Q: What chemical problem does this site on the transcription elongation factor Spt5, from the TACK group, pose for a binder?

A: It combines a strand, flanking helices and loops, with hydrophobic side chains lying close to lysines and arginines. A partner has to cover greasy surface while compensating any polar groups that it takes out of water.

Q: The target sequence is: MVFFALRVSSGQELSAVRILKARAESLGIPVKSMVFIPRMKGYLFIEADRAHDVSRLVRGVSRVKMLQTDPISFDEIKSMIIKEPEKIVVKAGDIVKIIKGNFKGYQARVLSVVESEKGVTLNLELVGLGKPWEIRLPLEHVRLAESKEVEE

The starting design, a minibinder of 92 residues, is: MTFKEAKEILERHNLEDGEETGQEFYFEEEEDGLYFIDESEKETIKSKVLELKEEEEFVSIIVKDEDGIWLEINIMEINGLLAFSVKPIKNQ

Predicted starting complex, target first:
Amino acid sequence: MVFFALRVSSGQELSAVRILKARAESLGIPVKSMVFIPRMKGYLFIEADRAHDVSRLVRGVSRVKMLQTDPISFDEIKSMIIKEPEKIVVKAGDIVKIIKGNFKGYQARVLSVVESEKGVTLNLELVGLGKPWEIRLPLEHVRLAESKEVEE
Amino acid sequence: MTFKEAKEILERHNLEDGEETGQEFYFEEEEDGLYFIDESEKETIKSKVLELKEEEEFVSIIVKDEDGIWLEINIMEINGLLAFSVKPIKNQ
């Protein structure tokens, strides 16, 4: 399997797939597959036999360009995927930002950390709401914003 | 890969997105069938699932979007990340 890397506008990758599918059909260009990895924003990988065919496919398409004419393998796509682990260490008193769920965008103070076989859950108190609201969220739904110093 | 496993892969991706967005990709059951919902872009794209096959390493769905475009979408993981392999198919 050989692929050709495209640069596309972030957040428009699947729209680009639909456009390129229609163009391939209209122009009679043989495309085997298109691979999109949502965490790898702004890229699309076209499985095809010839760089020339991919070049014809993307010519004149707004916000889509061929990154290089050299083909890449599926193993090379795998090696391009770098998922950096986010190791979050939080403790009572830390300030976190909620990044998912109904309270996304709010900050909260960690009241306690509960570890179980299912994972880590945080008991939080929302800040900036004028009343103490306590909620529980998985660790994965927050990011560390501030760490409290013990001496303070 | 089972349909349940594919849903779990989508759910994991939705939870790990650092862009502060909610669900990006999910299935929605409606009265007339199953839909694949793409909210990763500015506009929500809703496609009716016409066929679903559980393959060894991926789930394959054939979908029809609101413009009548048919796609074969393979839902899979590459190095632990959600990936879509989309095959161009002729409208049927």
């Amino acid at each position: 399997m050989v692929f050709f890397a495209l640069r596309v506008s972030s957040g428009q990758e699947l729209s680009a797939v639909r456009i390129l599918k229609a163009r391939a059909e209209s122009l009679g260009i043989p495309v085997k597959s298109m691979v999109f990895i949502p965490r790898m924003k702004g890229y699309l990988f076209i499985e095809a036999d010839r760089a020339h065919d991919v070049s014809r496919l993307v010519r004149g398409v707004s916000r889509v360009k061929m990154l290089q004419t050299d083909p890449i393998s599926f193993d090379e796509i795998k090696s391009m995927i770098i998922k950096e682990p986010e190791k979050i260490v939080v403790k009572a008193g830390d300030i976190v930002k909620i990044i998912k769920g109904n309270f996304k965008g709010y900050q909260a103070r960690v009241l306690s950390v509960v570890e179980s076989e299912k994972g880590v859950t945080l008991n939080l108190e929302l800040v900036g709401l004028g009343k103490p609201w306590e909620i529980r969220l998985p660790l994965e739904h927050v990011r560390l914003a501030e760490s409290k110093e013990v001496e303070e | 890969m089972t349909f349940k496993e594919a849903k779990e892969i989508l759910e994991r991706h939705n939870l790990e997105d650092g862009e502060e967005t909610g669900q990006e990709f999910y299935f929605e059951e409606e009265e007339d069938g199953l839909y694949f919902i793409d909210e990763s872009e500015k506009e929500t794209i809703k496609s009716k699932v016409l066929e679903l096959k559980e393959e060894e390493e991926f789930v394959s769905i054939i979908v029809k979007d609101e413009d009548g475009i048919w796609l074969e979408i393979n839902i899979m993981e590459i190095n632990g990340l959600l990936a879509f392999s989309v095959k161009p198919i002729k409208n049927q």

What are mutants judged on?

A: Every structure and binding outcome here is a computational prediction, not a measurement. Each mutant is made from the template, meaning the best design so far, and compared with it. Mutations are always in the binder.

Q: Is F84I something I'd regret ordering?

A: Probably; predicted binding gets worse. In the binder's sixth strand, Phe84 pairs its backbone with target Phe36 and rests against target Phe36 and Pro38. Isoleucine keeps the hydrogen bonding but loses the packing, which may explain the drop. The starting design remains the template.

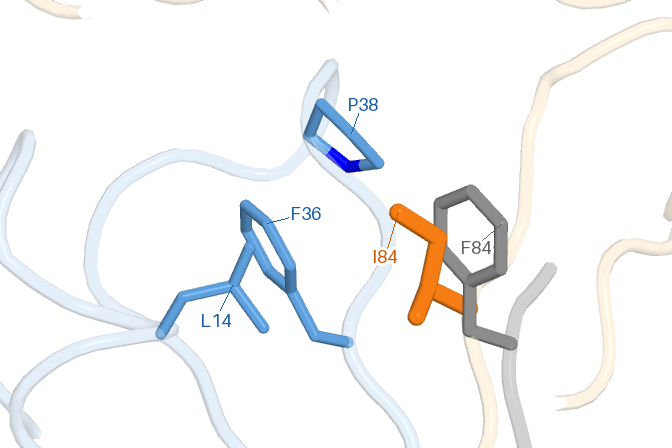
F84I beside target Leu14, Phe36 and Pro38, with the old side chain gray, the new one orange and target residues blue. Dashes in these pictures mark polar contacts in a single prediction; the discussion ignores those that don't recur across predictions.

Q: Is T21S+F84I+N91D a gain or a loss for binding?

A: A predicted gain, and it becomes the template. Binder loop residue Asn91 only grazes target Lys21, whereas Asp91 forms a salt bridge with it, despite the like charge of target Glu25 nearby. Binder Ile84 now reaches target Phe36 and Pro38, while binder position 21 has no lasting contact either way. The salt bridge plausibly helps, but its effect isn't isolated.

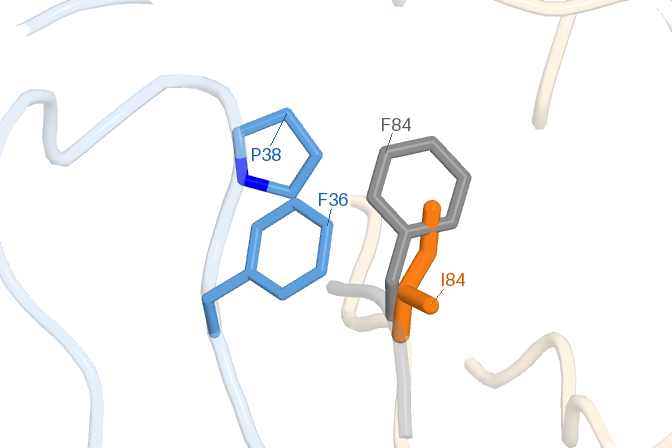
F84I with target Phe36 and Pro38.

Q: For binding, is V86Y an upgrade or a downgrade?

A: A predicted downgrade, so valine stays. Val86, in the binder's sixth strand, touches target Val17 and pairs with the backbone of target Met34. Tyrosine keeps both and adds packing against target Leu14 and Met34, but salt bridges to target Arg18 and Arg39 disappear. The larger ring may disturb the fit elsewhere.

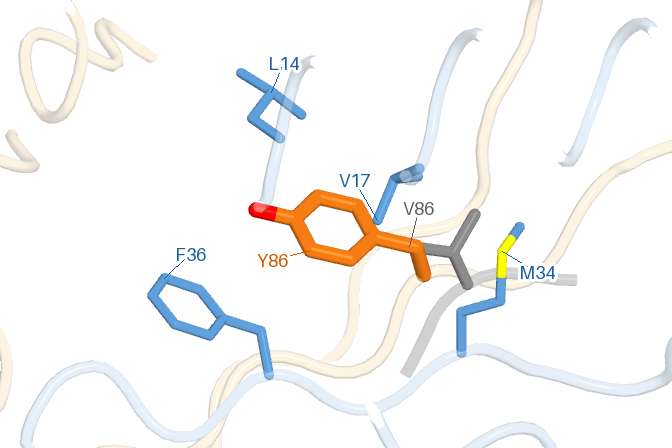
V86Y among target Leu14, Val17, Met34 and Phe36.

Q: Would I regret ordering L15E+S85V?

A: No, predicted binding improves, and both mutations carry forward. Ser85, in the binder's sixth strand, hardly meets the target, while valine settles against target Val35. Being hydrophobic and suited to strands, valine is the likelier contributor, since binder helix position 15 holds no steady contact before or after. However, the binder also shifts, and neither mutation is tested alone.

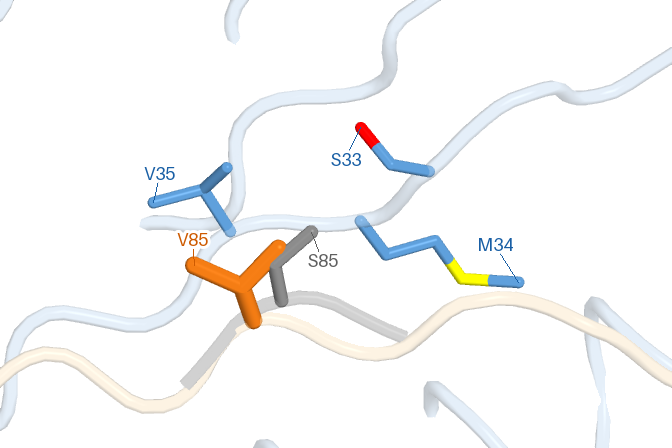
S85V alongside target Ser33, Met34 and Val35.

Q: In your view, is L81N a gain or a loss?

A: Seemingly neither; the prediction is a wash, and the template stays. Leu81, in the binder's sixth strand, lies against target Arg39 and Ile81. Asparagine gives up the isoleucine contact but hydrogen-bonds to the arginine, perhaps an even trade.

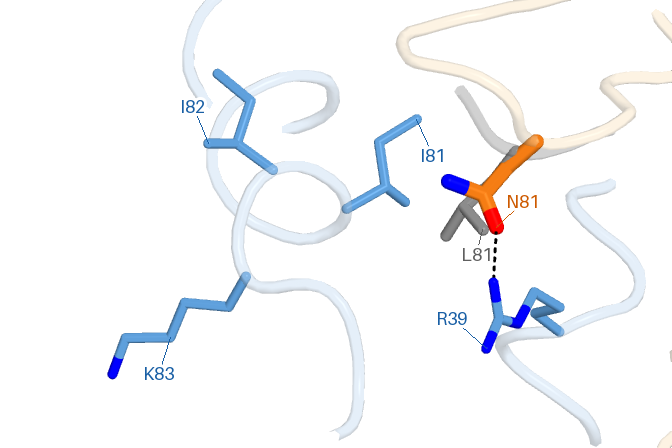
L81N near target Arg39, Ile81 and Ile82.

Q: Is D17Y+S21I+L81D an upgrade or a downgrade?

A: Neither; a sideways move in predicted binding, and it isn't kept. In the binder's helix, Tyr17 replaces a salt bridge to target Arg39 with a hydrogen bond, and Ile21 extends its reach from target Pro38 to Arg39 and Lys41. Binder Asp81 retains leucine's contacts and adds its own salt bridge to target Arg39. Other contacts come and go, so the changes may cancel.

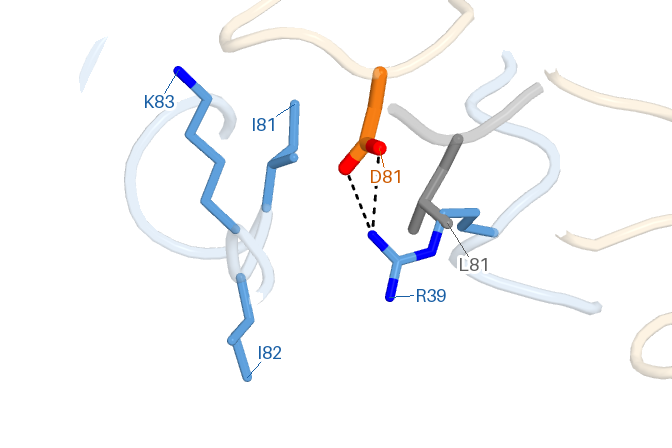
L81D near target Arg39, Ile81 and Ile82.

Q: Is F25L+L82M an order I'd regret?

A: Probably; modelled binding gets worse, so the template stands. Phe25, in the binder's first strand, spans target Leu14 and Pro38, while leucine merely brushes the former. Binder Met82 touches target Pro38 as Leu82 does. That points toward the missing ring, though the mutations aren't separated.

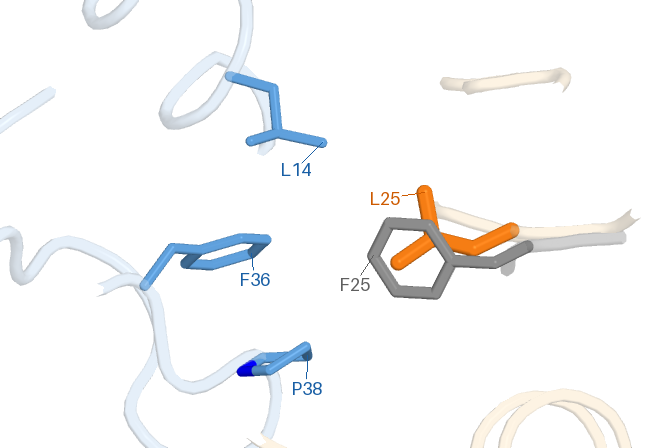
F25L with target Leu14, Phe36 and Pro38.

Q: Does L71Q come out as a gain or a loss?

A: A large predicted loss, and leucine stays. From the binder's fifth strand, Leu71 nestles against target Arg18 and Lys21, whose long side chains offer hydrocarbon surface beneath their charged tips. Glutamine scarcely touches them, and binder Ile89 and Asp91 lose their hydrogen bond and salt bridge to that lysine. The leucine may hold it in place for those partners.

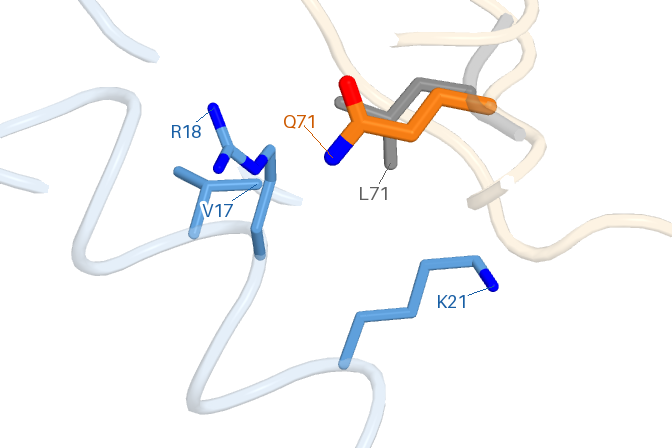
L71Q facing target Val17, Arg18 and Lys21.

Q: And I84Q, upgrade or downgrade?

A: A downgrade in expected binding, so it is dropped. Binder Gln84 preserves the backbone pairing with target Phe36 but loses isoleucine's packing against that residue. A polar amide is probably a poorer neighbor for the aromatic ring.

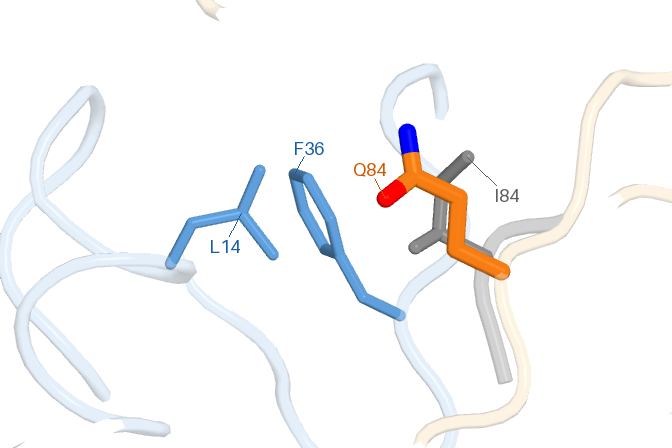
I84Q near target Leu14 and Phe36, with the old binder laid onto the new pose.

Q: Would I regret E16D+E20Q+L82R?

A: Probably; predicted binding gets far worse, and none is kept. In the template, binder Glu16 has no stable contact, Glu20 makes a backbone hydrogen bond to target Lys41, and binder Leu82 covers target Pro38. The mutant can't be placed reliably, so its contacts offer no explanation. A new arginine near target Arg39 might be repelled, but that is conjecture.

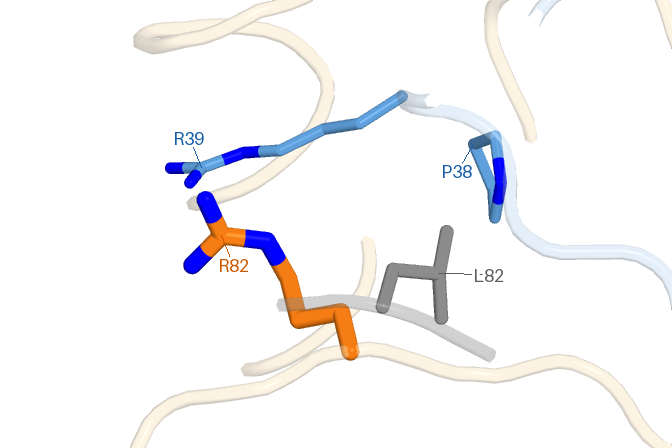
L82R with target Pro38 and Arg39.

Q: Is I84T+V85T+V86K a gain or a loss?

A: A large predicted loss, leaving the template unchanged. The original residues of the binder's sixth strand meet target Phe36, Val35 and Val17, respectively. No trustworthy arrangement emerges for the mutant. Making this whole stretch polar or charged plausibly removes the packing that supports strand pairing, though no single mutation can be blamed.

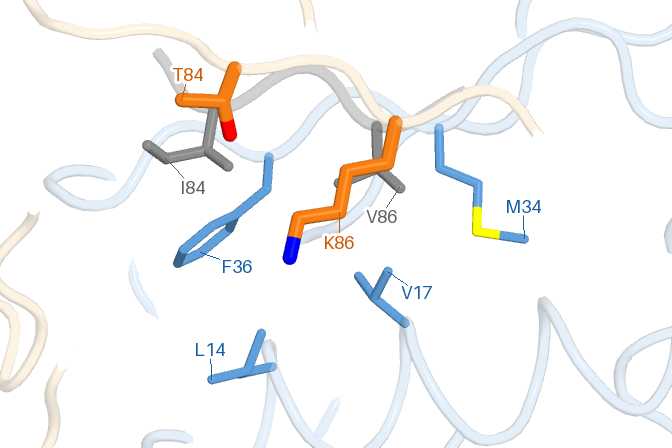
I84T+V86K with target Leu14, Val17, Met34 and Phe36.

Q: Does E43Y+A83S upgrade or downgrade binding?

A: It is a large predicted downgrade and is set aside. Binder loop residue Glu43 skims the target, whereas Tyr43 hydrogen-bonds to the backbone of target Gly11. Position 83, in the binder's sixth strand, makes only glancing contact as alanine or serine. Binder Leu71 loses its hold on target Lys21, but these changes don't readily explain so large a drop.

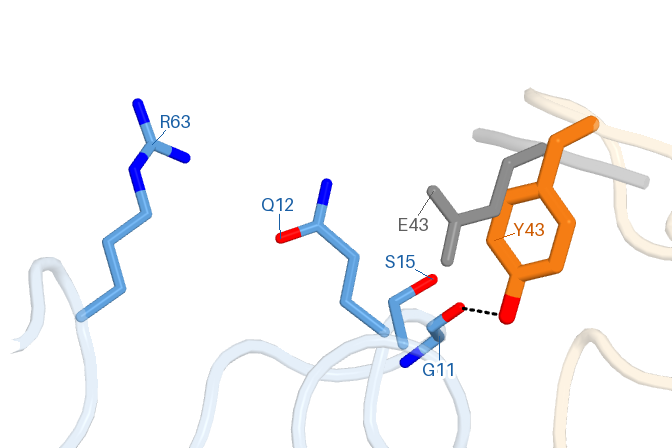
E43Y near target Gly11, Gln12 and Ser15.

Q: Would ordering F25Y+A83N+K90M be cause for regret?

A: Probably; expected binding is far worse, so the template holds. Binder Phe25 contacts target Leu14 and Pro38 beforehand, while binder Ala83 and Lys90 hardly engage. The mutant's placement is too uncertain to read contacts from. New polar groups beside hydrophobic target surface could be costly, but the cause is unresolved.

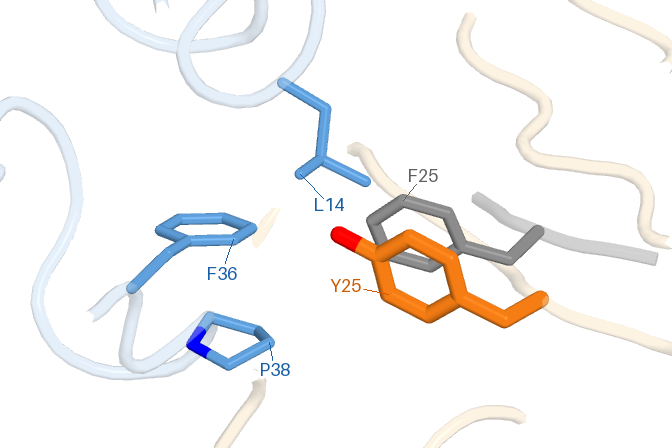
F25Y with target Leu14, Phe36 and Pro38.

Q: Do you read H13L as a gain or a loss?

A: A predicted loss, so histidine stays. His13, in the binder's helix, touches target Pro38, and leucine reaches target Arg39 as well. Nearby contacts rearrange: binder Glu16 gains a salt bridge to that arginine, while binder Glu20 and Ser21 let go of target Lys41 and Pro38. This mixed exchange gives no clear reason.

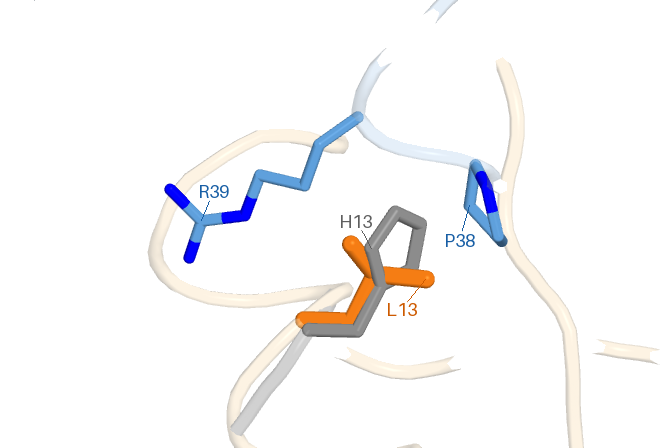
H13L near target Pro38 and Arg39, with the old binder laid onto the new pose.

Q: For binding, is A83W an upgrade or a downgrade?

A: A predicted upgrade, and it becomes the template. Binder Ala83 barely reaches target Phe36 and Ile37. Tryptophan spreads across Val35 and Ile37 of the target and on to its helix residues Phe74, Ile77 and Lys78. The broad ring probably covers a largely hydrophobic patch that alanine leaves open.

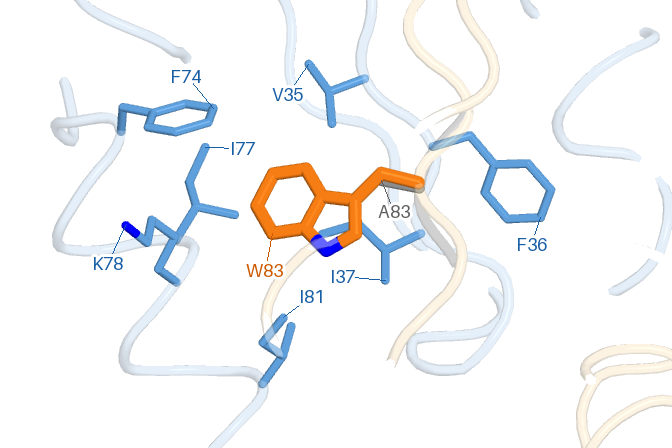
A83W among target Val35, Ile37, Phe74, Ile77 and Lys78.

Q: Is F25I+W83K something I'd regret?

A: Probably; predicted binding gets far worse, and neither is kept. Binder Lys83 still touches target Val35, Ile37 and Phe74, but loses target Ile77 and Lys78 and brings a charge to greasy surface. Binder Ile25 lacks phenylalanine's packing against target Leu14 and Pro38. Either mutation, or both, could be responsible.

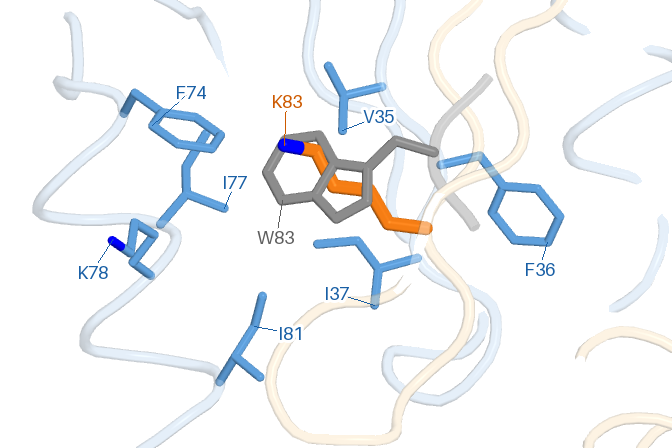
W83K among target Val35, Ile37, Phe74, Ile77 and Lys78.

Q: Is E20R+I84A a gain or a loss?

A: A large predicted loss, so the template is retained. Binder Arg20 keeps the backbone hydrogen bond to target Lys41 but puts positive charge beside target Arg39. Binder Ala84 still pairs with target Phe36 but no longer packs against it. Repulsion and lost packing may both contribute.

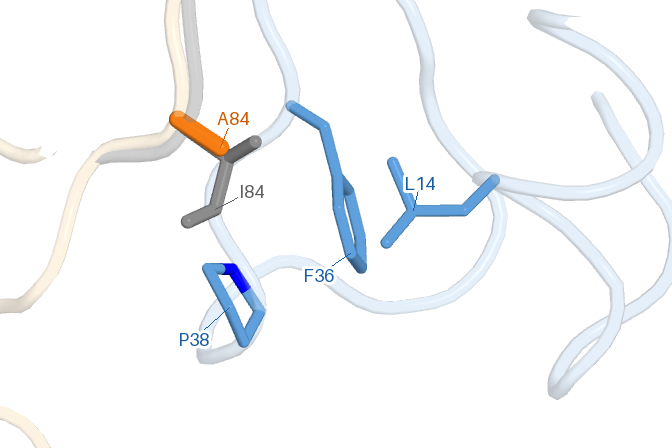
I84A with target Leu14, Phe36 and Pro38.

Q: Which design comes out best overall?

A: The one carrying L15E+T21S+A83W+F84I+S85V+N91D. Its predicted binding is far better than the starting design's, and its interface is modelled with confidence.

Its sequence is: MTFKEAKEILERHNEEDGEESGQEFYFEEEEDGLYFIDESEKETIKSKVLELKEEEEFVSIIVKDEDGIWLEINIMEINGLLWIVVKPIKDQ

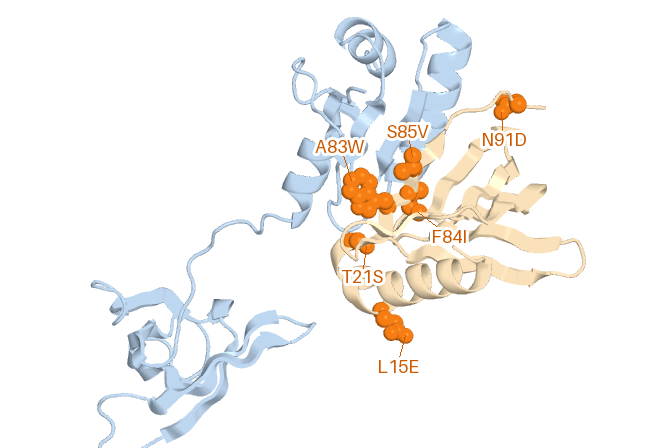
The whole final complex, with the target pale blue, the binder pale orange and side chains that differ from the start as orange spheres.

Q: What does this target want from a binder?

A: The predictions favor a strand that pairs with the backbone of target Met34 and Phe36 and carries hydrophobic side chains: tryptophan at binder position 83, valine at 85 and 86, and a sizable nonpolar residue at 84. Isoleucine is carried forward there, though phenylalanine does better in the direct comparison.

Around that strand, they favor binder Phe25 against target Leu14 and Pro38, binder Leu82 on that same proline, and binder Leu71 against target Arg18 and Lys21. Acidic binder residues Asp38, Asp65 and Asp91 complement those two charges, and binder position 81 tolerates a polar side chain.

They disfavor polar replacements at binder positions 71 and 84, tyrosine at 86 and leucine at 13. Less certainly, since the evidence comes from combined mutations, they argue against polar residues at binder position 83, losing the ring at 25, and placing positive charge near target Arg39.